User: What surface does this minibinder cover on its target, a PqqD family protein from Theionarchaea archaeon?

Target sequence: MNLPKVKPEVLIREEPDETYVINMTTGKIFRFNETALKMLEACQEGITENELVERLTDEETDRQVVDEDVRKTLKQFKELGLVDDNG

Starting binder: SEEARQLSRLLRIGRGSDDRRDILLQMIFSRDKLEEMEENGEKLSPEVRRIIERFIEVLEEKMRENGLEDDPEFRRIIRRIKELFEEIVANN

Predicted starting complex, target first:
């Protein structure tokens, strides 16, 4: 299943110390860590959810745990208005 | 709250306690983006045009609420944002 798409009003600005994500319609600004940014960038790329889970899974993590975290984070992206609700 | 903890852990959101700093960051990043759009000759859909118009209103409201209307740096940046937006619109 393809990841939801990042909305056109979302501005991503990477700085050396932090990454900032701004929803221009709500006027909210967020500071993303590296993992959250990778997930949002994956939504811009339009890869599949399984491909994202594979990218985030390593020897120290259970794939099922990563899969759940990905689903929770994507739900939060939708609730924060960062991605389209593609169902 | 549990919801706030989830957002902090999964999104790793650093909550800004200084509205002045967050406003300045939003303005600087938006100015830079608009400069890029103007340089590239980007055309605005009606939807994107409305998004930027509303965002400028949001920024001005935040400046008023935080006593920043007369701050020289904020005034200069908001003026530049408006100028860039007008130039982009005229180029459509």

Reply: It lies across the target's strands, covering Y20, I22, I29 and F30, with the charged R13 and R31 nearby, and reaches the loop residue M24 and the helical F77. All structures and binding effects here are computed predictions, not experimental results.

User: What does D22P+K62R do to the binder?

Reply: Predicted binding is greatly reduced. In binder helix 2, D22 touches target I29 and forms a salt bridge with R31, while K62 in helix 3 hydrogen-bonds to the target's G27 backbone. The variant cannot be placed reliably. Proline removes the charge and may distort the helix, but either replacement could be responsible.

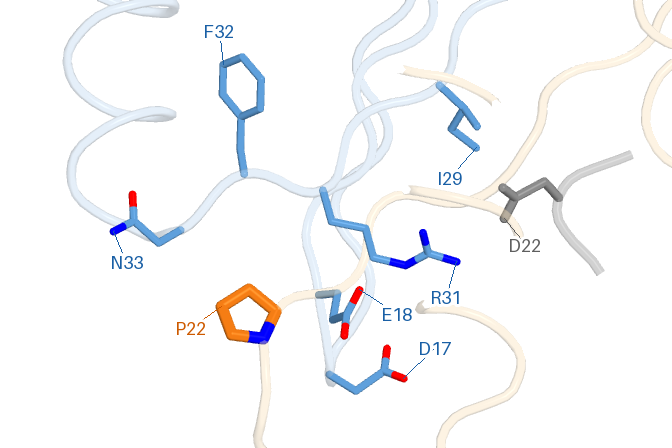
D22P on the earlier pose near target I29 and R31, with the old side chain gray, the new one orange and target residues blue. Throughout, dashed lines are the polar contacts of just the one model drawn; only those that persist from model to model count as bonds in the text.

User: How about L25W+D32K, both in helix 2?

Reply: This is expected to be a much weaker binder, and its pose is uncertain. Tryptophan may be too bulky where L25 rests against target Y20, and lysine puts a positive charge where D32 pairs with target R13.

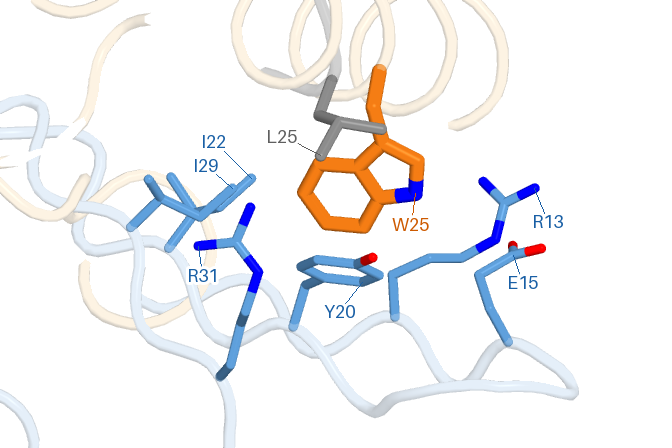
L25W on the earlier pose near target Y20, I22 and I29.

User: And L11A+R21L?

Reply: The pair is predicted to be strongly deleterious. Binder loop residue L11 contacts target F32 and F77, while R21 in helix 2 sits near the like-charged target R31. Removing that repulsion sounds helpful, but no dependable pose emerges, and the two effects cannot be separated.

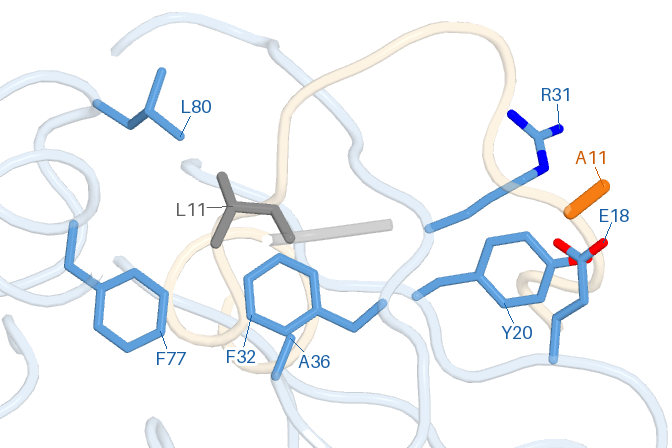
L11A on the earlier pose near target F32 and F77.

User: What about G14Y in the binder's strand?

Reply: It is predicted to bind more weakly. G14 only grazes target R31, and with tyrosine the binder's placement is unresolved, so contacts offer no explanation.

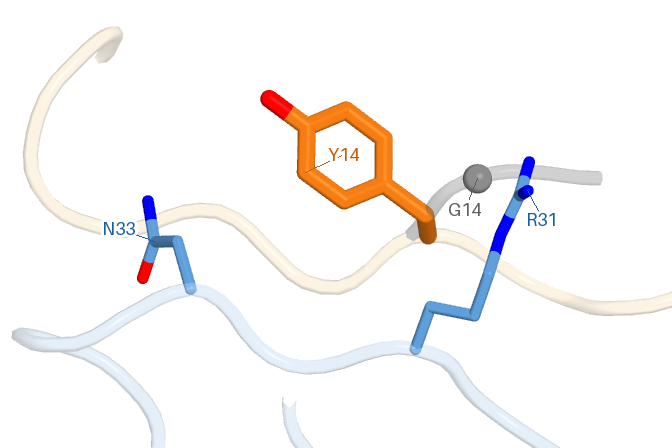
G14Y near target R31 and N33.

User: What happens with L11M+F29L?

Reply: Predicted binding is sharply reduced, leaving no trustworthy pose. Besides altering binder L11's contact with target F32 and F77, this removes a helix 2 ring that spans target R13, E15, Y20 and I22. Leucine may cover that patch less well, though it is not tested alone.

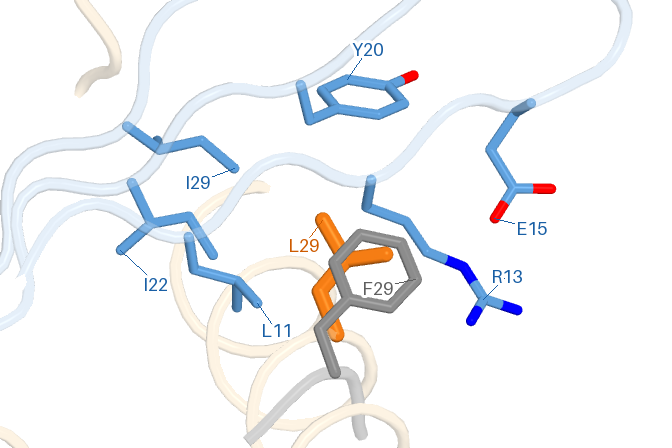
F29L near target R13, E15, Y20 and I22.

User: And L7G, in helix 1?

Reply: L7G is predicted to be beneficial and becomes the running best. Neither leucine nor glycine keeps steady contact with the target, so the contacts do not account for the gain.

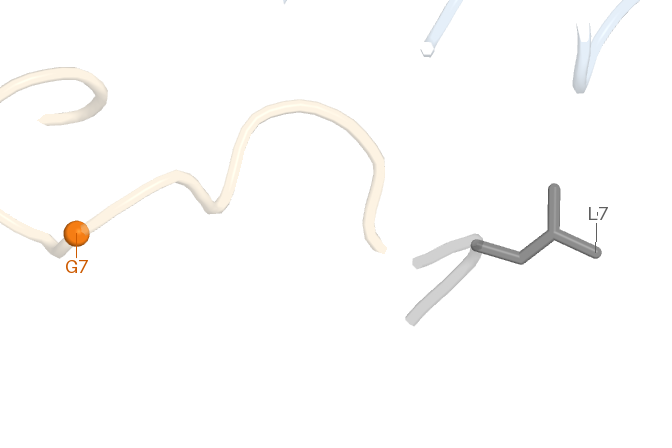
L7G, with the old binder laid onto the new pose and no target residue close enough to draw.

User: Building on that, what does I51V do?

Reply: It is expected to be a far weaker binder. In helix 3, I51 lies against target P8, E9 and M24. Valine, a carbon shorter, keeps E9 and M24 but loses P8, suggesting that isoleucine's reach matters.

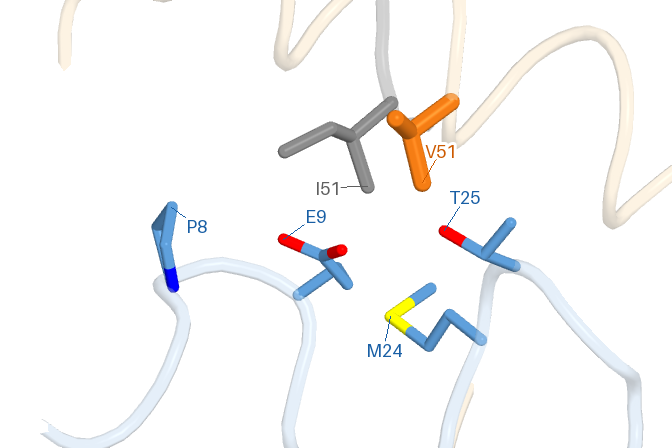
I51V near target P8, E9 and M24.

User: How does R9I fare?

Reply: It is predicted to bind much more weakly. In the running best, this binder loop arginine forms a salt bridge with target D69. Isoleucine cannot pair with an acid, which may explain the loss, although its own pose is uncertain.

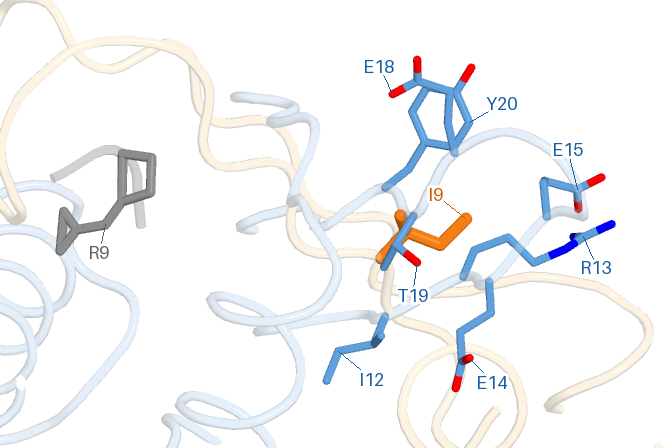
R9I on the earlier pose near target R13, E14 and E15.

User: What about G14Y+R15E?

Reply: Predicted binding is improved, and both replacements join L7G in the running best. The old strand residues only brush the target around I29 to R31. Now Y14 lies against target R31 and makes a backbone-to-backbone hydrogen bond with it, while binder E15 contacts target F30 and forms a salt bridge with K28. This suggests better strand pairing. G14Y alone is unfavorable in the starting binder, so its effect may depend on R15E, L7G or both.

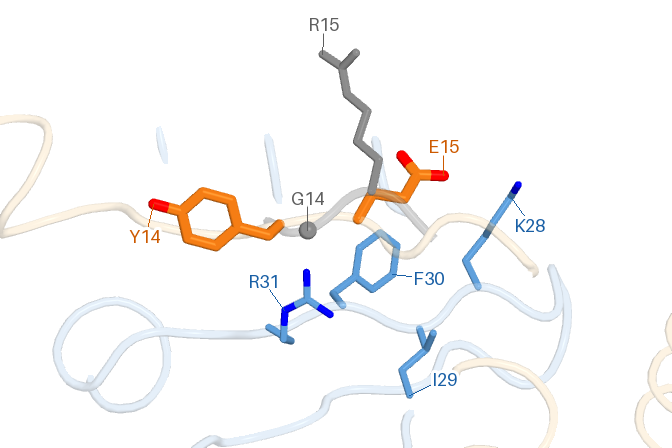
G14Y+R15E near target K28, I29, F30 and R31.

User: And L10Q in the binder's loop?

Reply: It is predicted to be neutral and is not kept. L10 touches target D69, whereas Q10 makes a backbone hydrogen bond to target N33, as does binder R12. The gains and losses may cancel.

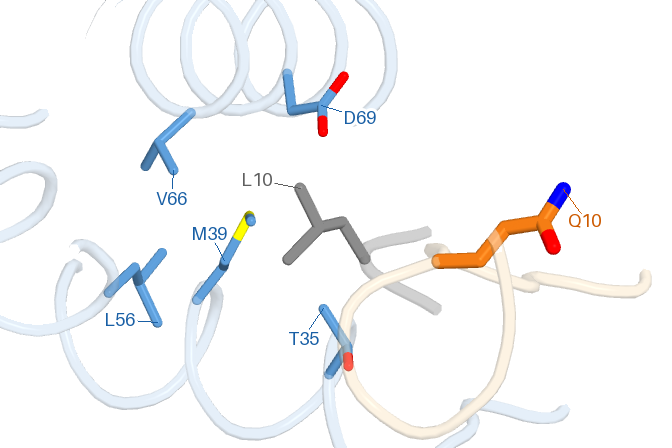
L10Q near target V66 and D69.

User: What does L25I+F29M give?

Reply: The expected result is a much weaker binder. I25 still meets target Y20. M29 retains target R13, Y20 and I22, but trades E15 for L11 and I12. Despite new contacts elsewhere, binder Q26 loses its hydrogen bond to target G27, and I51 loses target P8. The altered shapes may shift the helices, with neither replacement singled out.

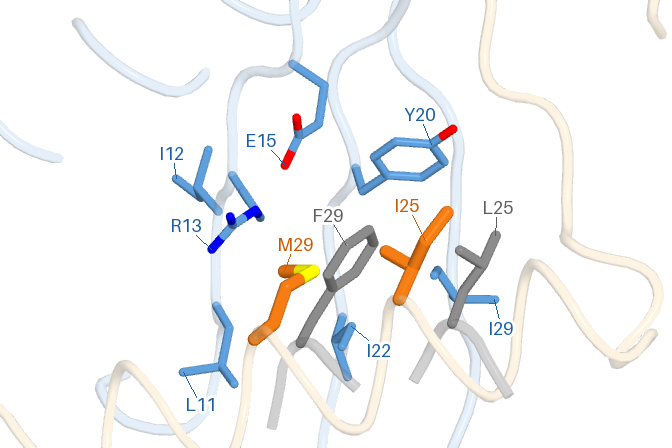
L25I+F29M near target R13, E15, Y20 and I22.

User: What about L11G?

Reply: It is predicted to bind far more tightly and is carried into the running best. Binder L11 by now rests on target T73 and Q76, while glycine only skims N33, T73 and nearby helical residues. Binder R12 gains a backbone hydrogen bond to target N33, though binder E15 loses its salt bridge with K28. Glycine may let the loop settle in a way that other residues cannot. The earlier alanine and methionine come with second replacements, so they do not test this cleanly.

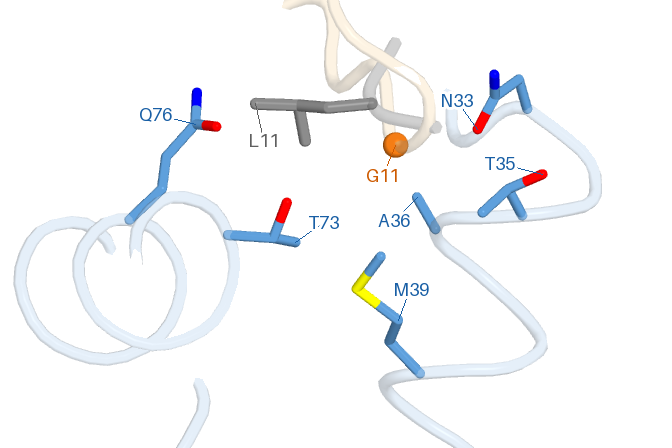
L11G near target N33, T73 and Q76.

User: And E47Q, in helix 3?

Reply: Predicted binding is essentially unchanged, so the running best stays. Either side chain makes only glancing contact with target P8. The salt bridge from binder E15 to target K28 returns without evident benefit.

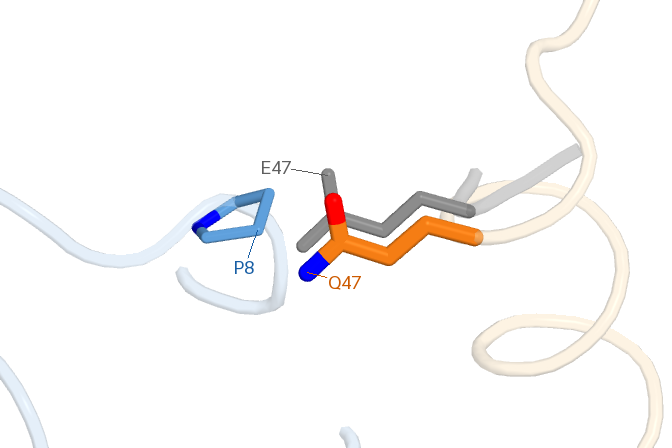
E47Q near target P8.

User: How about D18L?

Reply: It is predicted to be deleterious. Binder loop residue D18 lightly contacts target G27 and K28, and leucine keeps only G27. An acid may suit the lysine's surroundings better, but such faint contacts explain little, and binder E15 regains its bridge to K28 here too.

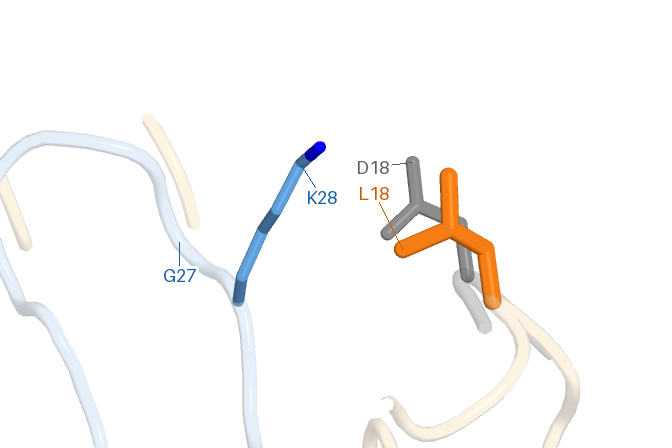
D18L near target G27 and K28.

User: What happens with L25V+E47R?

Reply: This design is predicted to bind more weakly. V25 keeps target Y20 and adds I29. R47 goes from a marginal contact to a salt bridge with target E9, but also approaches the positive K7. Binder I51 loses target P8, and K62 no longer rests against G27. Repulsion or shifted packing could outweigh the gains.

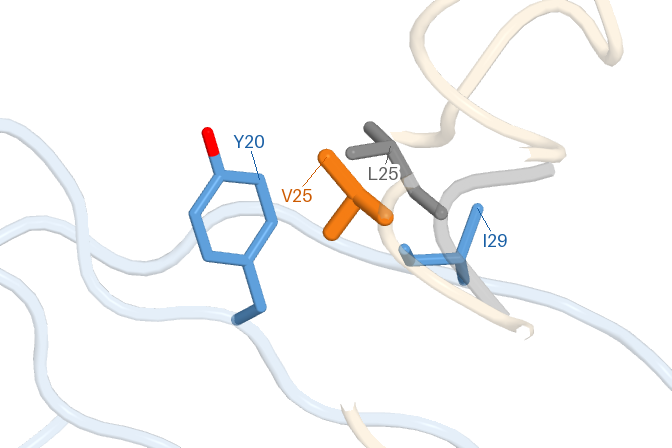
L25V near target Y20 and I29.

User: And D22E+F29L?

Reply: Predicted binding is heavily reduced. D22 sits against target I29, whereas the longer E22 only grazes I29 and R31. L29 keeps target R13, E15 and Y20 but loses I22, and binder Q26 loses target I29. New salt bridges from binder E15 and E36 apparently cannot offset the looser fit of helix 2.

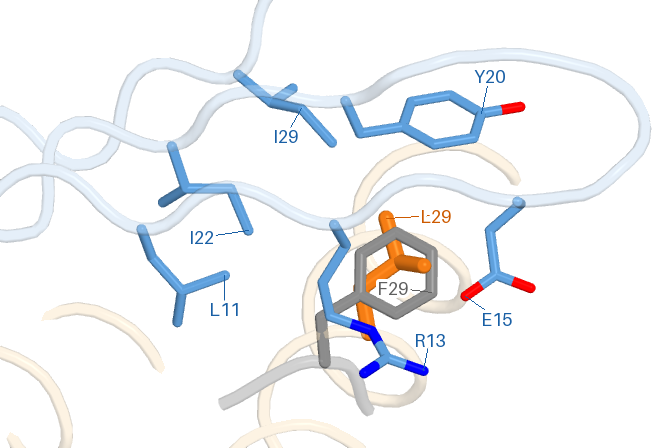
F29L near target R13, E15, Y20 and I22.

User: Which design is best overall?

Reply: L7G+L11G+G14Y+R15E is predicted to bind far more tightly than the start, with a confidently modelled interface.

Its sequence: SEEARQGSRLGRIYEGSDDRRDILLQMIFSRDKLEEMEENGEKLSPEVRRIIERFIEVLEEKMRENGLEDDPEFRRIIRRIKELFEEIVANN

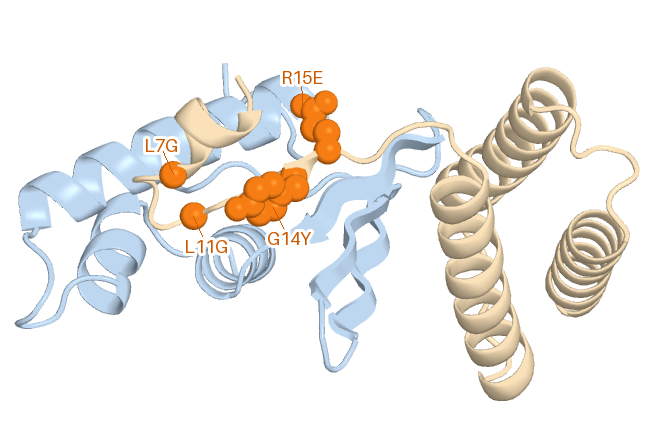
The final complex, with the target pale blue, the binder pale orange and side chains that differ from the start as orange spheres.

User: What does this target want from a binder?

Reply: The predictions favor a strand paired along the target's edge, with binder Y14 and G16 bonding to the backbones of R31 and I29. Hydrophobic I13 fits against target F30, F32, F77 and L80, and binder E15 lies on F30 and L80. The preceding loop does best with glycine at 11, bonds to target N33 through its backbone, and should keep R9.

In the binder's helices, they favor aromatic F29 and aliphatic L25 over target Y20, D22 against target I29, and acidic D32 opposite target R13. Q26 and K62 donate hydrogen bonds to the target's G27 backbone, while I51 and F55 supply hydrophobic cover for target M24.

They disfavor shortening I51 and putting leucine at 18. Every design altering binder position 22, 25 or 29 also fares worse, although always with two replacements at once. Extra salt bridges appear to be a poor trade for close packing.